A small helical binder for a TetR-like domain, one round at a time

The target is a TetR-like C-terminal domain-containing protein from Micrococcales: AGQVGIAVPSLYKHVSSLADLRREVAIASVNDLTKAISTATTGRAGRDAVRAMADALREFAHRHPGRYAATQVAARPHDPLDVGLAASSAETLAVIASVLRGFDLPPEATIDVIRVLRSAVHGFVVLEIGGGFGLPRDLDRSFEFLVDTVTVGIERLSLQGSARQ
The binder is a 74-residue minibinder, and this is the starting design: SEEERKKKIERNFLVLLDILRASITHAERTGEPIDIKGHIDELDRTILVGKEIGSERLIEQAEDLIEHLERLEQ

Structure prediction before any mutation:
Amino acid sequence: AGQVGIAVPSLYKHVSSLADLRREVAIASVNDLTKAISTATTGRAGRDAVRAMADALREFAHRHPGRYAATQVAARPHDPLDVGLAASSAETLAVIASVLRGFDLPPEATIDVIRVLRSAVHGFVVLEIGGGFGLPRDLDRSFEFLVDTVTVGIERLSLQGSARQ
Amino acid sequence: SEEERKKKIERNFLVLLDILRASITHAERTGEPIDIKGHIDELDRTILVGKEIGSERLIEQAEDLIEHLERLEQ
């Protein structure tokens, strides 16, 4: 990940104004990402929805790398100034939870599954944008394999098929 | 409209609360350690959101869960 285009000149006048600007950019960026995910996954379920979400994340990061980078900051728990970011982030969570609903996961697995999905796609996209894949292999195929691999892992957690081994 | 926006925010945080509640219930049943401070931090944020949008429901549900966690801490 590069620095977003919000890296602040050392000559800024007001620290609170810079923080306010960064916060507003983060909120807008999270909202844009959530809209991209929601648009891609509406009317889809299961594997298809996970694939559509992963593809939307990858496309968003390529088209808007600065906005994508701005989505990587969590709202602070006791700061009233972060209420707007928390609200935007909760919407993203709700959309992702809706995508996962069709997998009938153990309720306690939800956070870990979201983290796995986010981490896998993020890692691939950051390497891809940064030119970190030098070997001559089609990246679309590698990304498809990544998504399929994660999806198999998610399916193994399903309550319908995940009797204890 | 602003009322529609606030209702959407409320709905989204109710999803978050369901996720947090499931995490806590699972840890209690299995004996897994509970990150009580981490959960209270998330619930305090939910209370702030509830105050901002005027949702007594969010505030009450988050406070109930905090009270539950505080009892577990004893």
């Amino acid at each position: 990940a590069g620095q977003v285009g919000i890296a602040v000149p050392s000559l800024y006048k007001h620290v609170s104004s810079l923080a306010d600007l960064r916060r507003e950019v983060a909120i807008a960026s999270v909202n844009d990402l959530t809209k991209a995910i929601s648009t891609a996954t509406t009317g889809r379920a299961g594997r298809d929805a996970v694939r559509a979400m992963a593809d939307a994340l990858r496309e968003f990061a390529h088209r808007h790398p600065g906005r994508y980078a701005a989505t990587q900051v969590a709202a602070r728990p006791h700061d009233p100034l972060d209420v707007g970011l928390a609200a935007s982030s909760a919407e993203t969570l709700a959309v992702i939870a809706s995508v996962l609903r069709g997998f009938d996961l153990p309720p306690e697995a939800t956070i870990d599954v979201i983290r796995v999905l986010r981490s896998a796609v993020h890692g691939f996209v950051v390497l891809e944008i940064g030119g970190g894949f030098g070997l001559p292999r089609d990246l679309d195929r590698s990304f498809e394999f990544l998504v399929d691999t994660v999806t198999v892992g998610i399916e193994r957690l399903s309550l319908q098929g995940s009797a204890r081994q | 409209s602003e009322e529609e926006r606030k209702k959407k925010i409320e709905r989204n945080f109710l999803v978050l609360l369901d996720i947090l509640r499931a995490s806590i219930t699972h840890a209690e049943r299995t004996g897994e350690p509970i990150d009580i401070k981490g959960h209270i931090d998330e619930l305090d944020r939910t209370i702030l959101v509830g105050k901002e949008i005027g949702s007594e429901r969010l505030i009450e549900q988050a406070e109930d869960l905090i009270e539950h966690l505080e009892r577990l801490e004893q």

Let me show you the site. On the target it is mostly helix, lined with small and greasy residues: V83, A86, A87, A90, L93, A94 and A97, then T110 and I111. At one edge is a loop running from A75 to D82, with H78 and P80 in it, and at the other sit P107 and E108. The binder covers this with two helices. From its helix 1, F13 packs against A86, A87 and A90, I19 reaches L93, T110 and I111, and K8 forms a salt bridge with E91. From its helix 2, D41, D44 and L48 face the loop, while E52 sits on V83. Everything I say about structure or binding comes from computed models of the complex and how their interfaces score; nothing here is measured in a lab.

In each round, mutations are made to the current lead, and the result replaces it only if it is predicted to be better.

1. Binding is evaluated for R45M, which is predicted to help. Position 45 is on the binder's helix 2. The arginine hydrogen-bonds to the backbone of the target's A75 and also touches P77 and A86. The methionine gives up that bond and the A75 contact, and settles on D82, V83 and A86 instead. My inference is that a long, uncharged side chain suits the greasy V83 and A86 better than a charged one does. The current lead now carries M45.

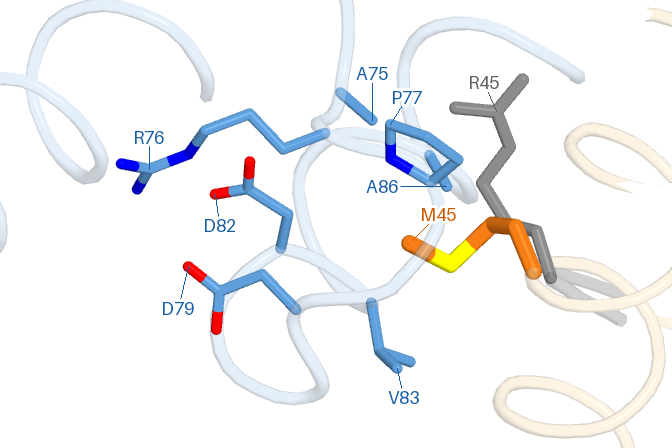
R45M, with the old side chain in gray, the new one in orange and the target's residues, including P77, D82, V83 and A86, in blue. Only one of the repeated predictions is pictured each time, with dashes for its possible hydrogen bonds; the text counts only contacts that most of the models share.

2. The way I see it, N12M with A22G is a large predicted loss for binding. Both positions are on helix 1. In the lead, N12 lies against A90, E91 and A94, and A22 touches P107. With both changed, the model no longer places either residue with confidence. Asparagine is polar and methionine is not, so a lost fit beside the charged E91 is one possible reason, but the two mutations come together and I can't assign the blame. The lead keeps N12 and A22.

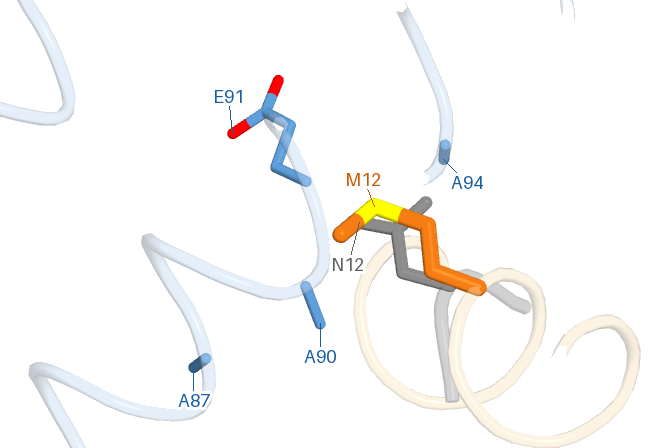
N12M, laid onto the earlier design's pose, with the target's A87, A90, E91 and A94.

3. D41L is expected to weaken binding badly. D41, on helix 2, packs on the target's P77 and hydrogen-bonds to H78. Leucine cannot make that hydrogen bond, and the model loses a clear placement for it. Losing the polar partner for H78 is the likely reason. D41 stays.

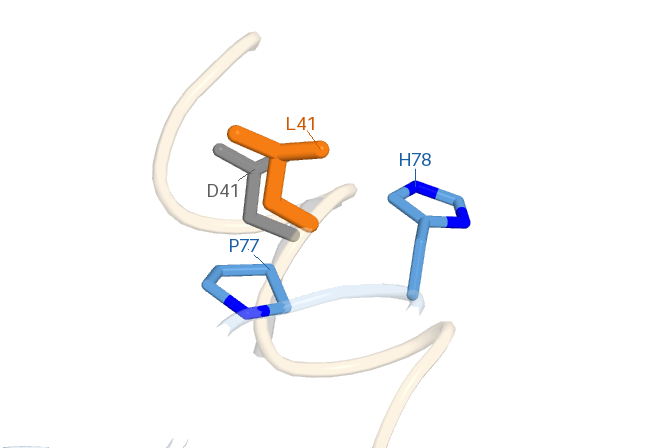
D41L, with the target's P77 and H78.

4. On the matter of E52W, predicted binding improves. Position 52 is further along helix 2, where the glutamate touches only V83. Tryptophan keeps V83 and adds G84 and A87. This stretch of the target is small and greasy, so a large aromatic probably covers it better than a charged side chain. The current lead now has M45 and W52.

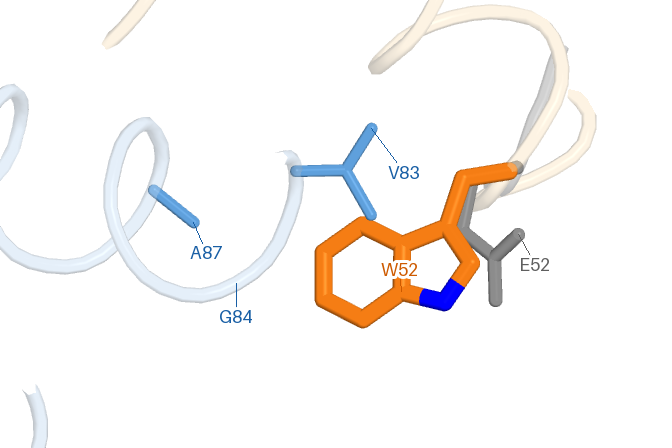
E52W, with the target's V83, G84 and A87.

5. With D41M, the binder is predicted to hold the target far less firmly. This is the same spot facing P77 and H78, now with a more flexible greasy chain than leucine. Again the modelled contacts dissolve. Methionine, like leucine, has no hydrogen bond to offer H78, which fits the idea that this position needs a polar group. The aspartate stays.

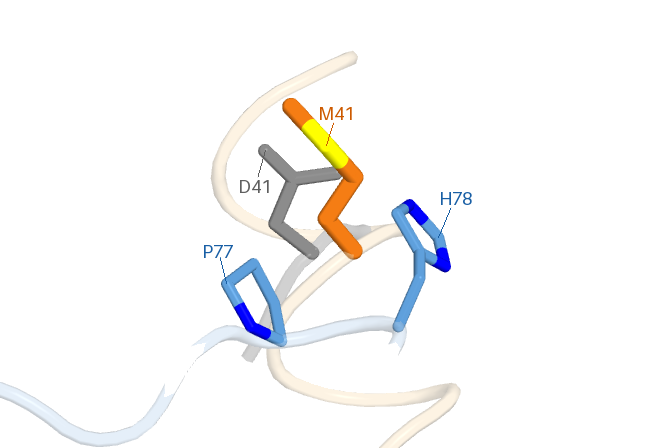
D41M, with the target's P77 and H78.

6. In terms of binding the target, W52Y presumably makes the binder far inferior to the current lead. The tryptophan touches V83, G84 and A87; the tyrosine keeps only V83. Its neighbors slip too: M45 loses P77 and V49 loses V83. Tyrosine is the smaller side chain, so it probably leaves part of this surface uncovered. W52 stays.

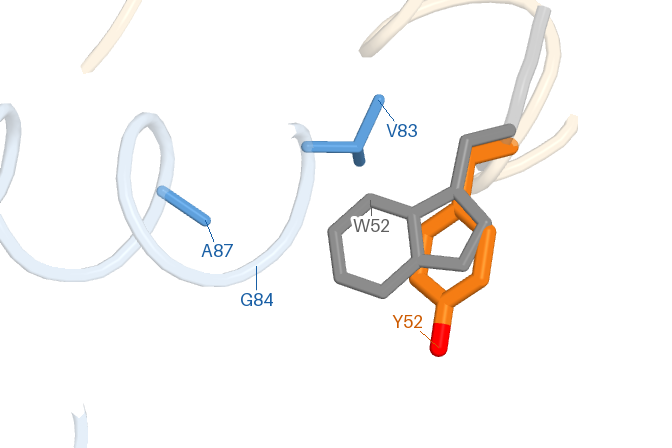
W52Y, with the target's V83, G84 and A87.

7. Binding is evaluated for A22V, which is predicted to hurt. A22 sits on helix 1 against the target's P107. Valine keeps that contact and adds one to E108, so the contact list actually grows while the prediction falls. Perhaps the extra bulk crowds a close approach, though the contacts alone don't show it. The alanine stays.

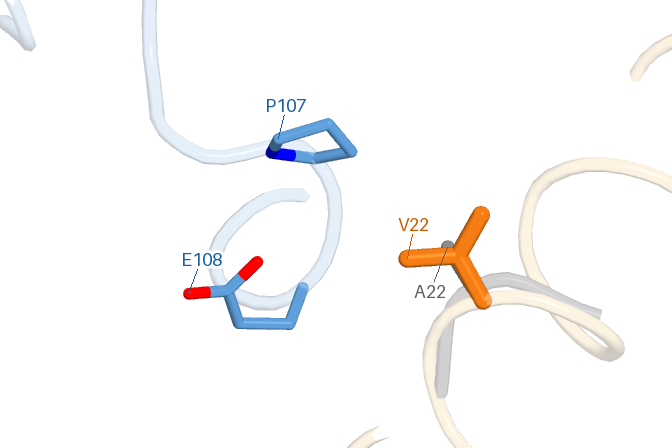
A22V, with the target's P107 and E108.

8. The way I see it, F13W is a large predicted loss for binding. F13 is near the middle of the helix 1 contact, against three target alanines: A86, A87 and A90. Swap in tryptophan, and the model can't settle on how the residue sits. Tryptophan is larger than phenylalanine, so it may simply be too big for this spot. F13 stays.

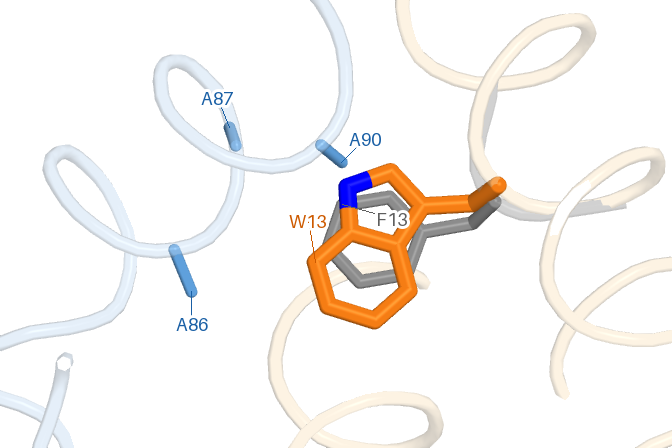
F13W, with the target's A86, A87 and A90.

9. M45V is expected to weaken binding severely. In the current lead, M45 touches P77, D82, V83 and A86. Valine holds on to P77 alone, and nearby W52 loses its contact with A87. Valine is shorter than methionine, and it probably can't span the same patch. M45 stays.

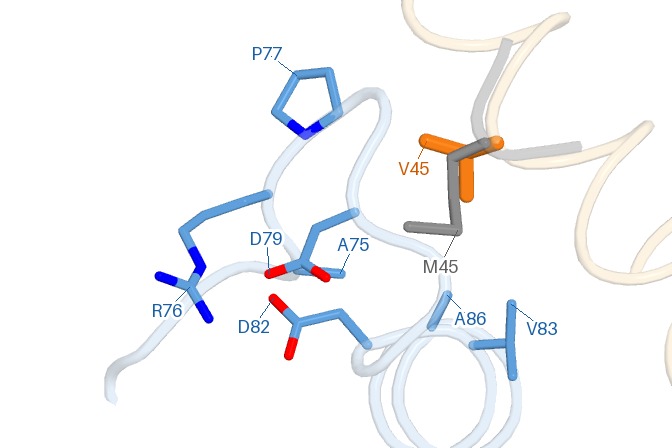
M45V, with the target's A75, R76, P77, D79, D82, V83 and A86.

10. On the matter of F13L, predicted binding suffers heavily. We are back at the three alanines, A86, A87 and A90, this time with a side chain that is greasy but not aromatic. The model again loses its grip on the position. Tryptophan is larger than phenylalanine and leucine is smaller, so size and shape together seem to matter here more than greasiness. F13 stays.

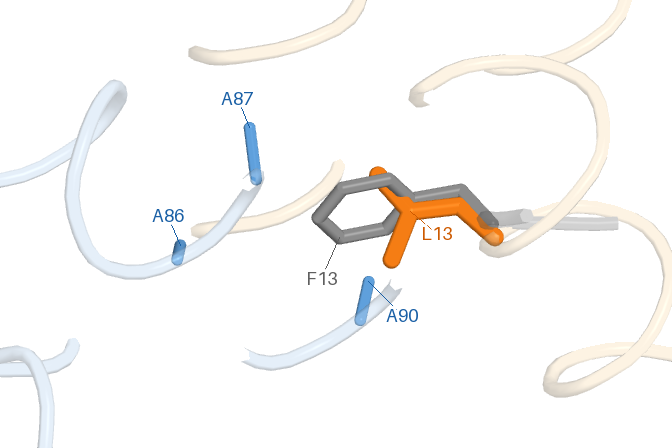
F13L, laid onto the earlier design's pose, with the target's A86, A87 and A90.

11. With I9L, the binder is predicted to hold the target far less firmly. I9 is near the start of helix 1 and packs on A87. Leucine has the same atoms, differently branched, yet its modelled position becomes uncertain. My guess is that the branching matters where the contact is with something as small as alanine. I9 stays.

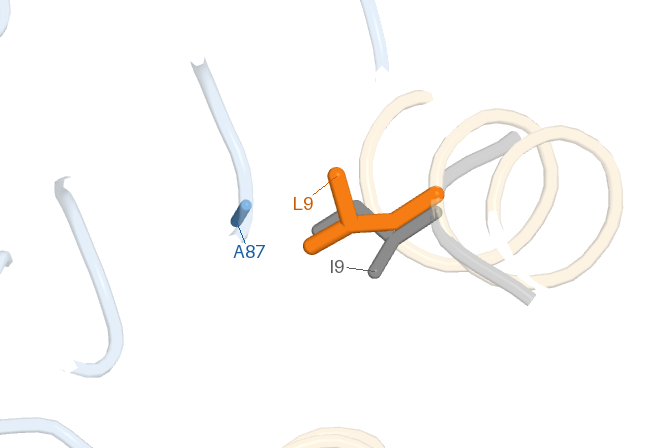
I9L, with the target's A87.

12. In terms of binding the target, V49I presumably makes the binder far inferior to the current lead. V49 is on helix 2, between M45 and W52, and it touches V83. Isoleucine is just one carbon larger and equally greasy, but the model finds no dependable placement for it. The likeliest reason is that there is little spare room. V49 stays.

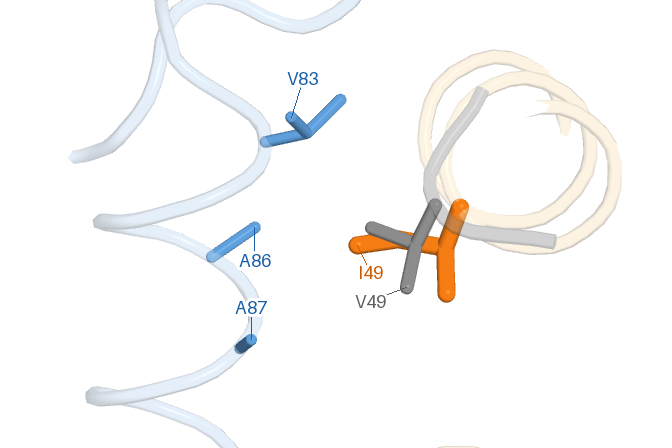
V49I, with the target's V83, A86 and A87.

13. Binding is evaluated for W52F, which is predicted to hurt a great deal. Phenylalanine keeps V83 but loses G84 and A87, and M45 loses P77 alongside it. That closely resembles what tyrosine does here. One of these rings carries a hydroxyl and the other doesn't, so polarity is probably not the issue; the shared shortfall is size. W52 stays.

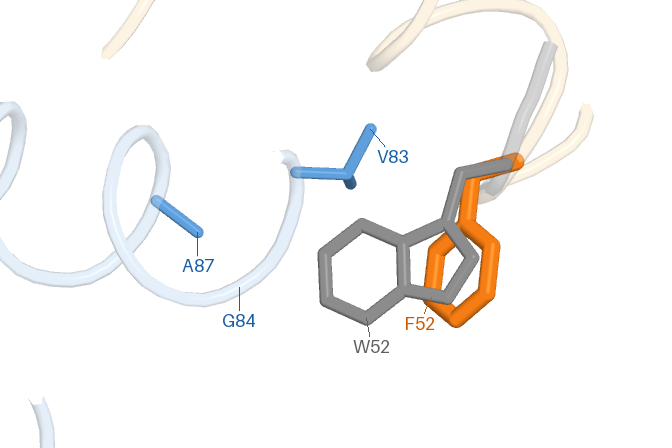
W52F, with the target's V83, G84 and A87.

14. The way I see it, I19L with D41Y is a large predicted loss for binding. I19, on helix 1, packs on L93, T110 and I111, while D41 faces P77 and H78 from helix 2. Neither new residue gets a trustworthy placement. Tyrosine does bring a polar hydroxyl, but it is far bulkier than aspartate and carries no charge, so it may be a poor stand-in. Still, the pair is tested together, and the fault can't be pinned on one of them. Both original residues stay.

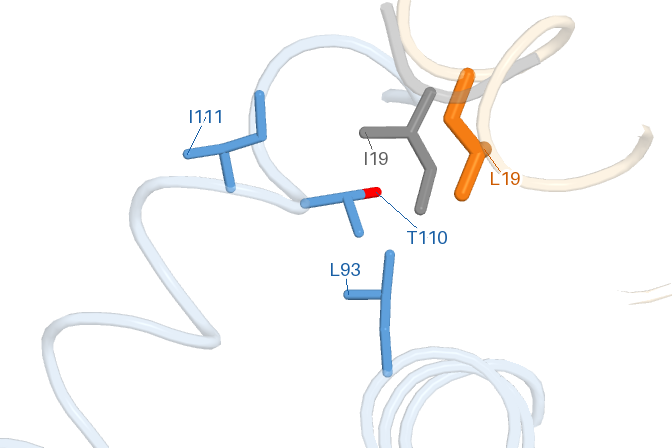
I19L, laid onto the earlier design's pose, with the target's L93, T110 and I111.

15. I19L with L48A is expected to leave binding about as it is. L19 keeps T110 and I111 but gives up L93. On helix 2, L48 packs on H78 and P80, whereas the small A48 only grazes V83, and D44 loses H78 as well. On contacts alone I would expect a drop, so they don't explain this result. One change may offset the other, but nothing here separates them. Without a gain, the lead keeps I19 and L48.

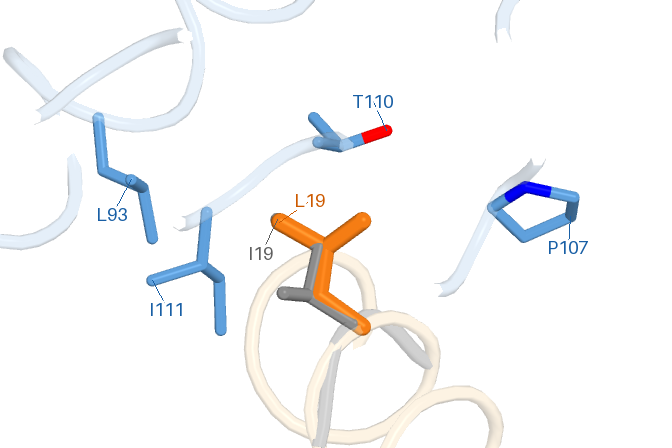
I19L, with the target's L93, P107, T110 and I111.

16. On the matter of M45F, predicted binding suffers heavily. The methionine's contacts with P77, D82, V83 and A86 give way to a placement the model can't vouch for. Phenylalanine is greasy enough, but it is a rigid ring where methionine is a flexible chain, and that may be why it doesn't adapt to this patch. M45 stays.

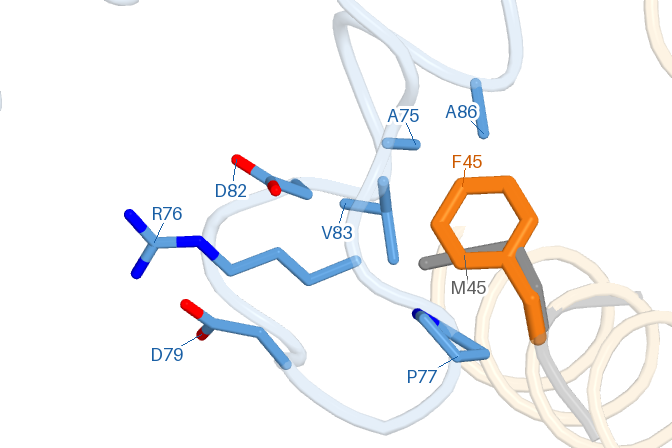
M45F, laid onto the earlier design's pose, with the target's A75, R76, P77, D79, D82, V83 and A86.

17. With I9Y, the binder is predicted to hold the target less firmly. The tyrosine still packs on A87, as the isoleucine does, but W52 loses its own contact with that same alanine. It looks as though the larger ring competes with the tryptophan for a small surface. I9 stays.

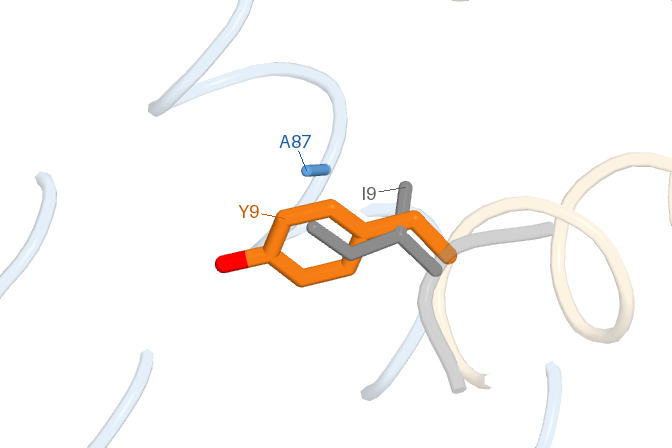
I9Y, with the target's A87.

18. In terms of binding the target, S23D presumably makes the binder superior to the current lead. Position 23 is on helix 1, at the edge of the contact. The serine is only just within reach of I111; the aspartate is marginally near both I111 and E108. Elsewhere on the helix, V15 picks up a contact with A94. An acid near the acidic E108 is no obvious attraction, so the local contacts don't account for the gain. The current lead now carries M45, W52 and D23.

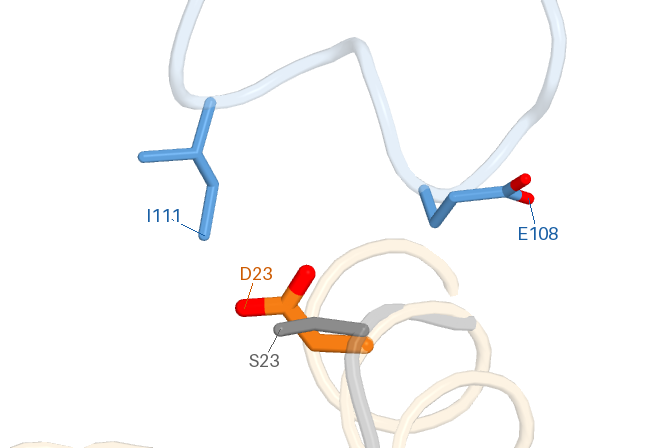
S23D, with the target's E108 and I111.

19. Binding is evaluated for L16K with H68R, which together are predicted to help. On helix 1, L16 packs on the target's L93, and the lysine keeps that contact, presumably through the greasy part of its long chain. Position 68 is on helix 3 and has no steady contact with the target before or after. The contacts don't explain the gain, and the two mutations aren't tested apart, so they share the credit. Both join the lead.

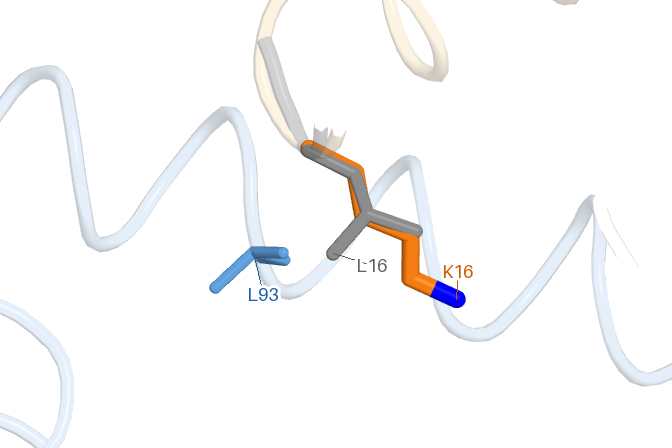
L16K, with the target's L93.

That last lead is the best design overall, predicted to be far better than the start. It carries R45M, E52W, S23D, L16K and H68R: SEEERKKKIERNFLVKLDILRADITHAERTGEPIDIKGHIDELDMTILVGKWIGSERLIEQAEDLIERLERLEQ

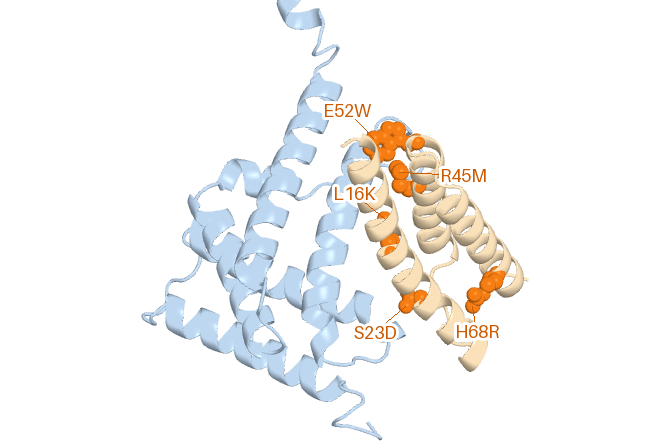
The whole final complex, with the target in pale blue, the binder in pale orange and the side chains that differ from the start as orange spheres.

So what does this target want from a binder? The predictions favor two helices fitted closely to a surface of small residues. On helix 1, they favor keeping phenylalanine at 13, against A86, A87 and A90, since both a larger and a smaller greasy residue do much worse. They favor isoleucine at 9, over leucine or tyrosine, and alanine rather than valine at 22, by P107. N12 beside E91 is worth keeping too, though its one test is tied up with A22G. Position 19 is less settled: leucine appears in one poor pair and one neutral pair, never alone.

On helix 2, the predictions favor a long, flexible, uncharged methionine at 45, valine at 49 and a full-sized tryptophan at 52, which covers V83, G84 and A87 where smaller rings reach only V83. At 41, facing H78, they favor aspartate: leucine and methionine each fail alone, and tyrosine fails in company with I19L.

What to avoid, then, is extra bulk against the alanines, greasy residues opposite H78, and the assumption that similar side chains are interchangeable. Around the rim, charge seems tolerated: aspartate at 23 is predicted to help, and lysine at 16 does so together with H68R, though the contacts don't tell us why. And a longer contact list is no guarantee, as A22V shows.